Designing a nanobody against a Bacteroides F5/8 type C domain protein

Our target is an F5/8 type C domain protein from Bacteroides, possibly just one domain of it: MKKYTRTYTYQAAHVGNESNGTRWMAAVTDSSPYITVDLKEMRNVGECQFYFTKPTEGHTWRLEKSVDGKHWQACAEEKKLQARSPHVAVGIGEARYLRLHILRGDAGLWEWKIYE

Our starting nanobody, numbered sequentially along the chain, is: QVQLVETGGGLVQTGGSLRLSCKASGRYFDKLSVGWFRQAPGKERDFVAKISGYDGSTTYADSVKGRFTISRDNASNMVYLLMNNLKPEDTAVYYCAASYKIYIDPSNPNSYKYWGQGTQVTVSS

Folding the sequences together gives this model.
């Protein structure tokens, strides 16, 4: 099993996102916070791990994947407010782009680990 | 990656009950959707029931609704199929099947990546 560990520089997909060099945080006013990652090429993704900055408060989320960054397919989710570190998505499959929507819970992330 | 082992099959009289068990080995059982299929001699593999890993929701084939109950125990990595009021037409090899994908057609065997070896259920008249 190939292993990818990535540290992502925050990409402000929406106005007001903040980076301090070691974490990503969405703006408080963003009613639909998300993070997009470009894997730079098509990869067969087996597992993602999400290390939230406030893991004890619990999170719900939806993970989407895309080949072109424009058309997105939901591929994993957490529907119940669950306190866990890390949160995990499995069975993702072929993708170039991944997008994590944080639906409930504090939208701050220490690390997003991605494994083939 | 995931291994599935069925137990609990056997011979039972019409009107009787049986509980099948499916033990899943592997990581993240709480993300795994599990289904039961059955195959009688000379017939296609038919959907019986499915329980979602994500929300615990259940789906049943019309032929078993009201008689069969699927359940899961995440602490033991087990999925169960409780079969009540068994009929001779329930005679088949029963297979446990699983997938990590969140959106699947539960009745399509191709939706499931992992399969057990099967356990025989025989319902006598």
């Amino acid at each position: 099993m190939k292993k990818y560990t990535r540290t992502y520089t925050y990409q402000a997909a929406h106005v007001g996102n903040e980076s301090n060099g070691t974490r990503w945080m969405a703006a408080v006013t963003d009613s639909s916070p998300y993070i997009t990652v470009d894997l730079k090429e098509m990869r067969n993704v087996g597992e993602c791990q999400f290390y939230f900055t406030k893991p004890t408060e619990g999170h719900t989320w939806r993970l989407e994947k895309s080949v072109d960054g424009k058309h997105w397919q939901a591929c994993a989710e957490e529907k119940k407010l669950q306190a866990r570190s890390p949160h995990v998505a499995v069975g993702i499959g072929e993708a170039r782009y991944l997008r994590l929507h944080i639906l409930r819970g504090d939208a701050g992330l220490w690390e997003w680990k991605i494994y083939e | 990656q995931v291994q599935l082992v069925e137990t609990g099959g056997g011979l039972v009289q019409t009107g009787g009950s049986l509980r099948l068990s499916c033990k899943a080995s592997g990581r993240y059982f709480d993300k795994l959707s599990v289904g039961w299929f059955r195959q009688a001699p000379g017939k296609e593999r038919d959907f019986v029931a499915k329980i979602s890993g994500y929300d615990g929701s259940t789906t049943y084939a019309d032929s078993v609704k009201g008689r069969f109950t699927i359940s899961r125990d995440n602490a033991s990595n087990m999925v169960y199929l409780l079969m009540n009021n068994l009929k001779p037409e329930d005679t088949a090899v029963y297979y446990c099947a699983a997938s990590y994908k969140i959106y699947i057609d539960p009745s399509n065997p191709n939706s499931y990546k992992y399969w057990g070896q099967g356990t025989q259920v025989t319902v006598s008249s």

Every structure and binding change we discuss is a computer prediction, and none comes from an experiment.

We begin with I102V, in the binder's CDR3, and our model estimates that it does not change binding. Isoleucine lies against C75, A76 and E77 on a target strand. Valine, one carbon smaller, keeps the last two and gives up C75, which suggests that contact is dispensable. The starting design remains our baseline, the best design so far.

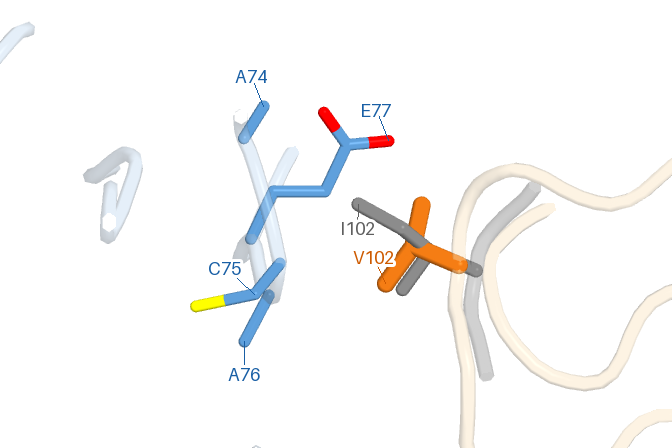
I102V beside target residues A74 to E77, with the old side chain gray, the new one orange and the target's residues blue. Only one of the repeated predictions is pictured each time, with dashes for its possible hydrogen bonds; the discussion ignores those that don't recur across predictions.

At the same position, I102M probably improves binding, according to the prediction. Methionine keeps all three of isoleucine's contacts and reaches the target's A74 as well. A longer, flexible side chain may lie along this strand more comfortably than a branched one. The gain comes even though two salt bridges disappear, from binder D30 to target R84 and from binder K31 to target E78. M102 joins the baseline.

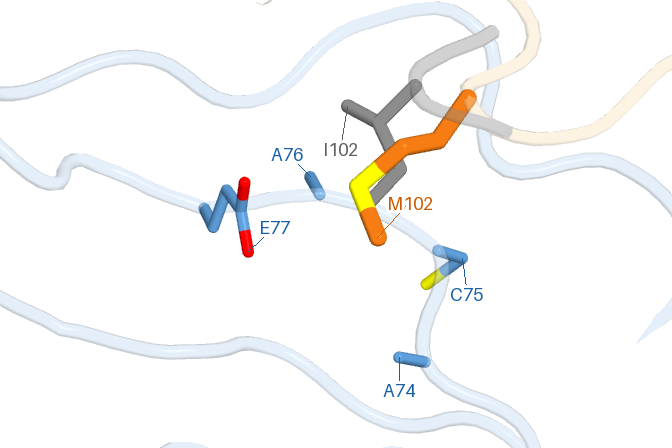
I102M beside target residues A74 to E77.

Now to CDR1. With Y28W present, the binder's hold on the target is expected to stay about the same. Like tyrosine, tryptophan hydrogen-bonds to the target's E47 and rests against E47, V88 and V90. The two salt bridges return, but binder Y54 loses target E77, and binder M102 loses target A74 and C75. These shifts may cancel out, and we keep the baseline.

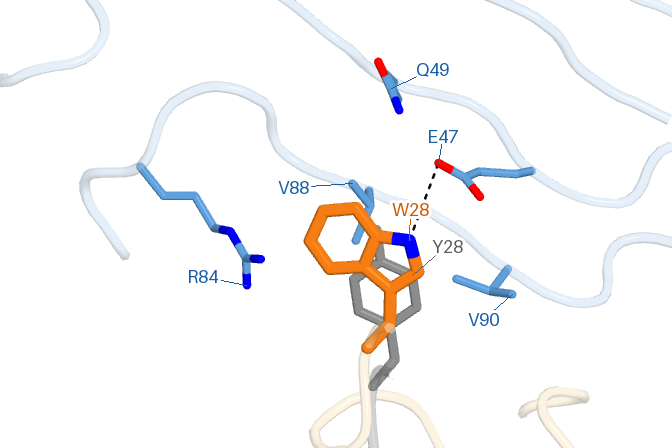
Y28W with target residues E47, Q49, R84, V88 and V90.

Our model estimates that G56S, in CDR2, leaves binding essentially unchanged. Neither glycine nor serine makes lasting contact with the target, so the added hydroxyl has no evident partner there. Elsewhere, binder K101 comes near the target's K65, another positive charge, at no apparent cost. The glycine stays.

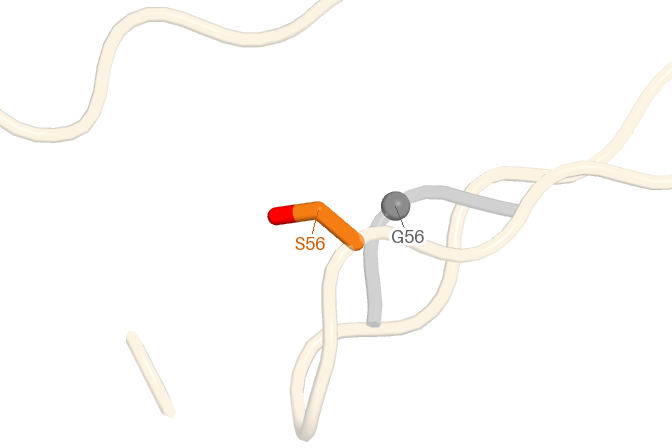
G56S, with no target residue close enough to draw.

Y103K, in CDR3, probably makes no difference to predicted binding. Tyrosine touches the target's A74, while lysine finds no steady partner. Binder K31 regains its salt bridge to target E78, which might offset that loss. We continue with tyrosine.

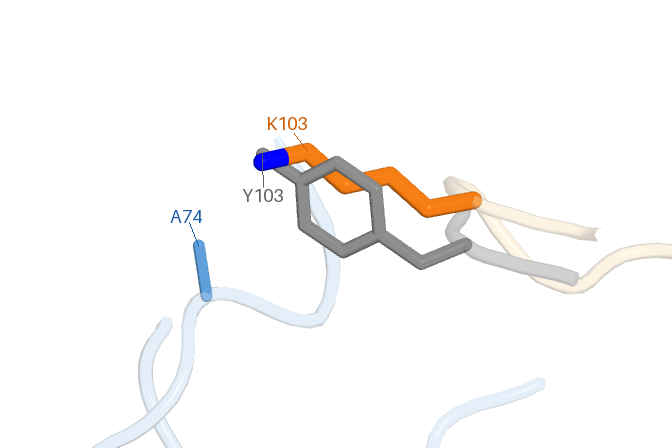
Y103K near target residue A74.

Provided K31R is present in CDR1, the binder's hold is predicted to tighten. Lysine hydrogen-bonds to the backbone of target V88 and leans on V90. Arginine does both and also forms a salt bridge with target E78, although it sits near the positive R84. Its broad guanidinium group may be better at serving several partners at once.

The neighbors adjust too. Binder D30 pairs with target R84 again, and binder Y54 moves from target E77 to A76 and hydrogen-bonds to the V90 backbone. Binder M102 lets go of target A74 and C75, so those contacts seem optional. We carry R31 forward.

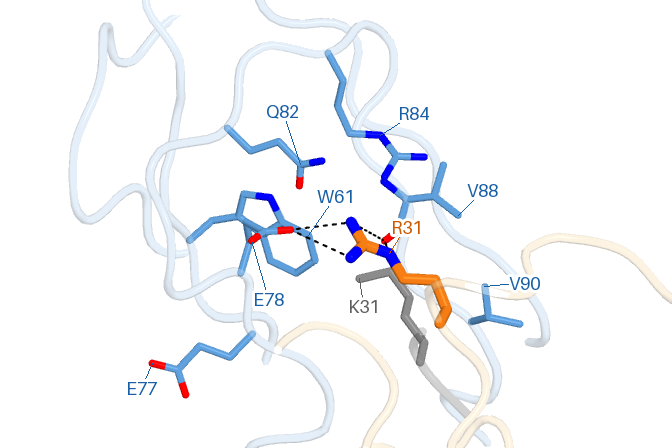
K31R among target residues including E78, R84, V88 and V90.

The next trial puts Y28W on this new baseline, and our model estimates that it boosts binding. Both rings hydrogen-bond to target E47 and cover E47, V88 and V90, and tryptophan actually gives up a hydrogen bond that tyrosine now makes to Q49. The contacts alone don't explain the gain, though the larger ring may cover the valines better. Notice that this substitution was neutral before R31 arrived: its value depends on its surroundings. W28 enters the baseline.

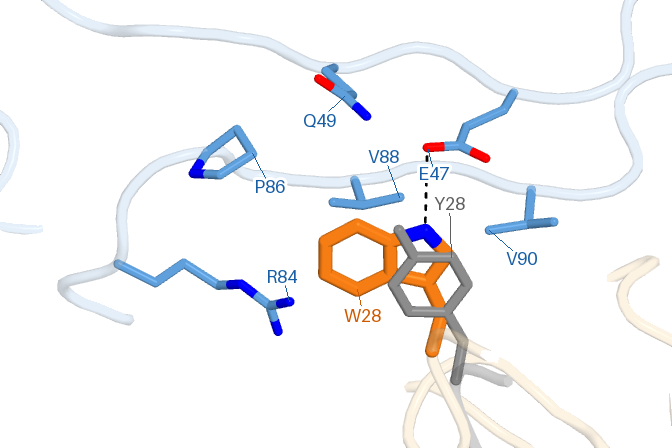
Y28W with target residues including E47, Q49, V88 and V90.

R31G probably impairs binding severely, as the model sees it. Glycine has no side chain to replace arginine's salt bridge with target E78, its hydrogen bond to the V88 backbone or its contact with V90, and it may also loosen CDR1. The model cannot place this variant with any confidence, so we cannot describe its contacts. We keep arginine.

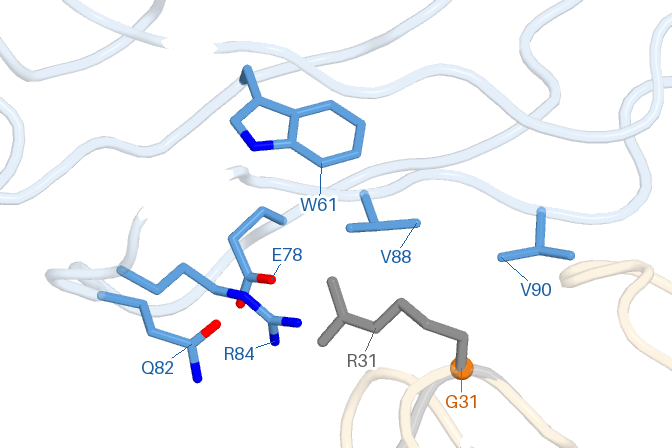
R31G laid onto the baseline's pose, with target residues including E78, R84, V88 and V90.

With S57T in CDR2, the binder's grip is expected to hold about steady. Neither serine nor threonine engages the target consistently, so there seems to be room for an extra methyl group but no reward for it. The baseline is unchanged.

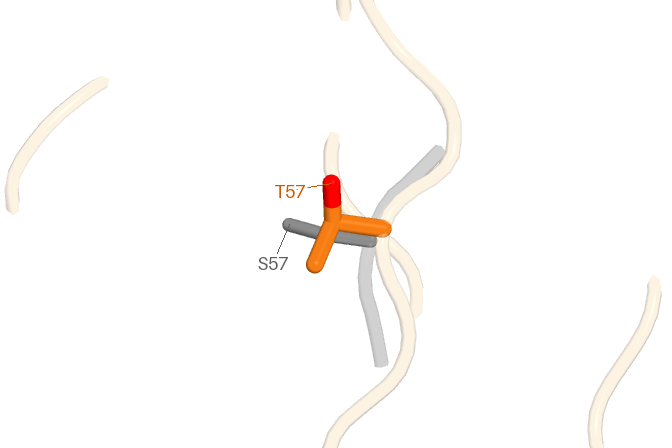
S57T, with no target residue near enough to show.

Our model estimates that Y54L, also in CDR2, greatly diminishes binding. Tyrosine rests on the target's A76 and hydrogen-bonds to the backbone of V90. Leucine does neither and instead meets E77 and K79, charged residues that are probably poorer company for a purely hydrophobic side chain. Binder R31 picks up a hydrogen bond to the target's E77 backbone, evidently too little compensation. Y54 stays.

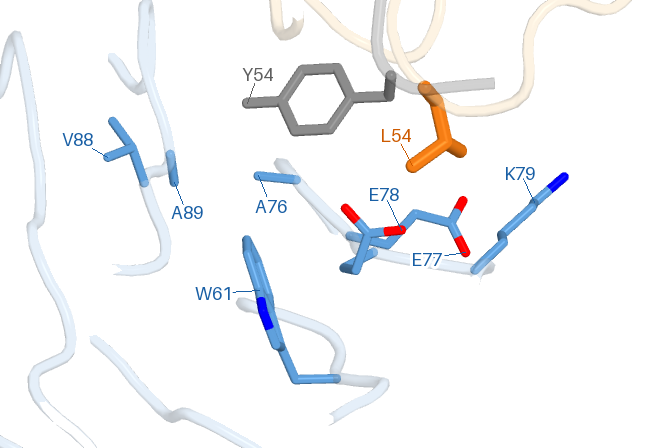
Y54L with target residues including A76, E77, K79 and V88.

I104L, in CDR3, probably weakens binding a great deal, going by the prediction. Neither side chain has a steady target contact, but over in CDR2, binder D55 loses its salt bridge to target K79. Perhaps isoleucine supports the shape of the binding loops in a way that leucine, branched one carbon farther out, cannot. We retain isoleucine.

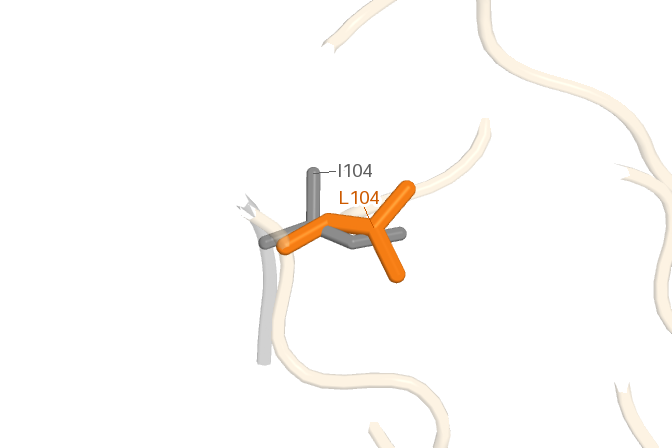
I104L, with no target residue within drawing range.

Provided Y100N is present in CDR3, the binder's hold is predicted to loosen sharply. Tyrosine lies against the target's V90, the same valine that binder W28 and R31 touch. Asparagine is small and polar, plausibly a poor cover for that hydrophobic spot, and no reliable bound structure emerges. We set it aside.

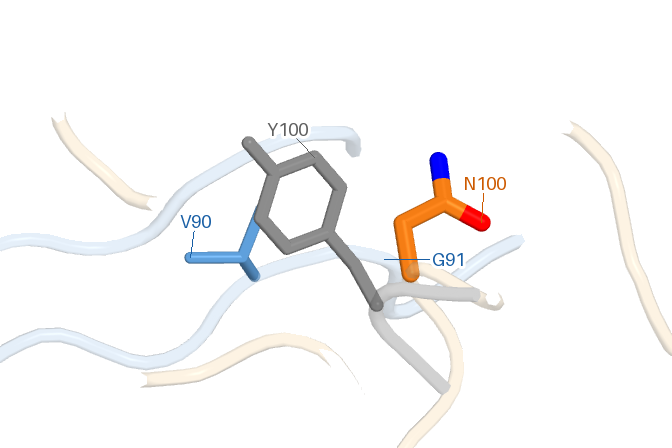
Y100N laid onto the baseline's pose, beside target residues V90 and G91.

Our model estimates that Y100A greatly reduces binding. Alanine still touches target V90, and binder M102 regains target C75, but binder Y103 loses a hydrogen bond to target E77. Taken with asparagine, this suggests that merely touching V90 is not enough, and that the ring's bulk matters for covering it or for bracing CDR3. Tyrosine remains.

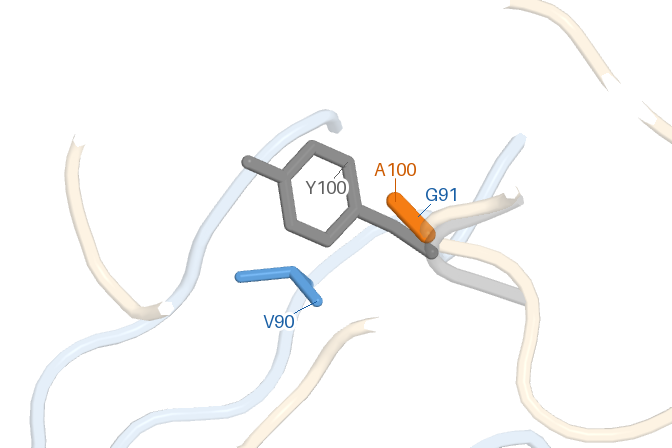
Y100A beside target residues V90 and G91.

Back in CDR1, R27I probably impairs binding heavily in the modelled complex. Arginine formed a salt bridge with target E47 in the starting design, but now only grazes E47 and Q49, and isoleucine makes no lasting contact. So small a change hardly explains so large a drop, although a positive charge near E47 may help from a distance. We keep R27.

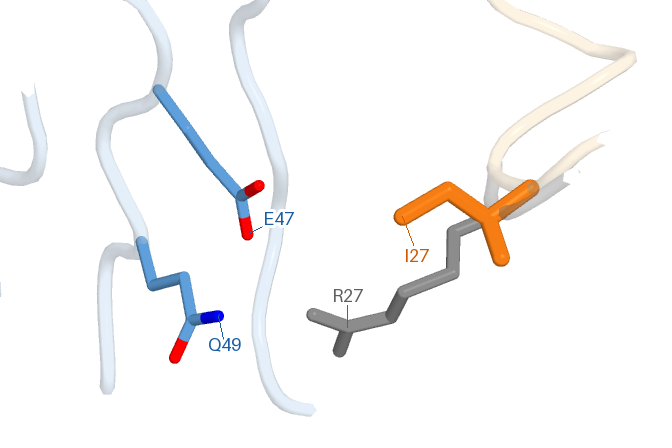
R27I near target residues E47 and Q49.

With D30N in CDR1, the binder's hold is expected to slacken drastically. Aspartate forms a salt bridge with R84, on a target loop. Asparagine is nearly the same shape but neutral, and the model finds no convincing way to dock the variant. That points to the charge, which may also ease the closeness of binder R31 to target R84. D30 stays.

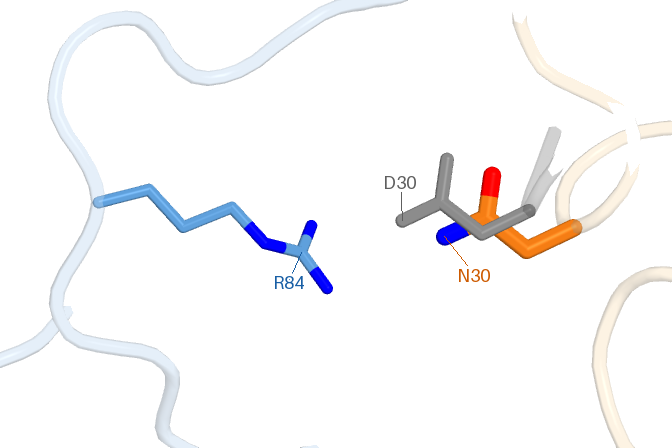
D30N beside target residue R84.

Our model estimates that Y103N, in CDR3, diminishes binding. In this baseline, tyrosine lies on target A74 and C75 and hydrogen-bonds to E77, while asparagine holds none of them. Binder M102 takes over A74 and C75, and binder R31 reaches the target's E77 backbone, but binder Y54 loses its bond to the V90 backbone. Lysine may have been tolerated here earlier because tyrosine was then doing less. We keep tyrosine.

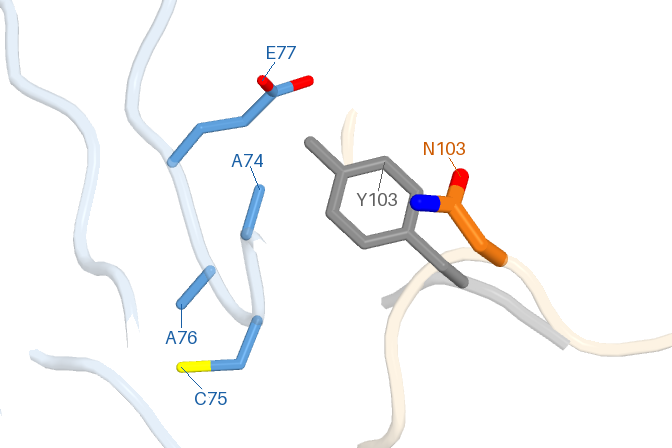
Y103N beside target residues A74 to E77.

K113E, in CDR3, probably does major damage to binding, the model predicts. Neither residue contacts the target steadily, yet binder Y54 loses both target A76 and the V90 backbone. Reversing the charge might disturb the loops, or make the binder less welcome on a surface bearing several glutamates, but the contacts do not settle the cause. Lysine stays.

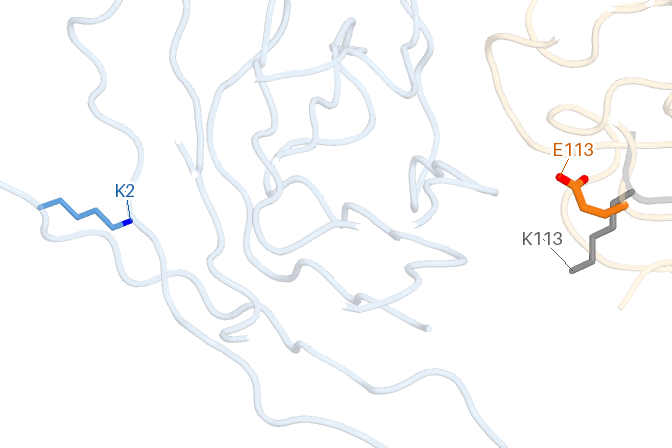
K113E with target residue K2.

Our best design therefore carries I102M, K31R and Y28W. It is predicted to bind far better than the start, with a confidently modelled interface, and its sequence is: QVQLVETGGGLVQTGGSLRLSCKASGRWFDRLSVGWFRQAPGKERDFVAKISGYDGSTTYADSVKGRFTISRDNASNMVYLLMNNLKPEDTAVYYCAASYKMYIDPSNPNSYKYWGQGTQVTVSS

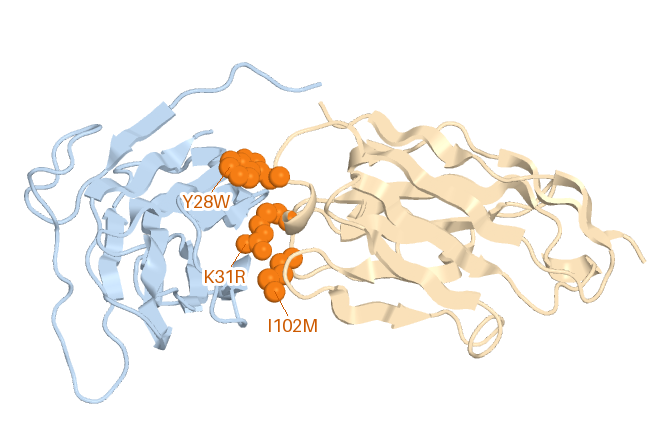
The whole final complex, with the target pale blue, the binder pale orange and the side chains that differ from the start as orange spheres.

So what does this target want? The predictions favor large side chains around its V88 and V90: tryptophan at binder position 28, which also bonds to target E47, and tyrosine at 100. Beside them, they favor arginine at 31, linking target E78 to the V88 backbone, and a negative charge at 30, facing target R84. Along the target's strand from A74 to E77, they favor methionine at 102 and tyrosines at 103 and 54, the latter also bonding to the V90 backbone. Binder D55 adds a salt bridge to target K79, though it was never substituted.

The predictions argue against shrinking those tyrosines in the final design, stripping the side chain from 31 or neutralizing 30. Binder positions 56 and 57 tolerate the small changes tried, without benefit. But little contact does not mean a position is free to change: the predictions favor leaving the binder's R27, I104 and K113 as they are.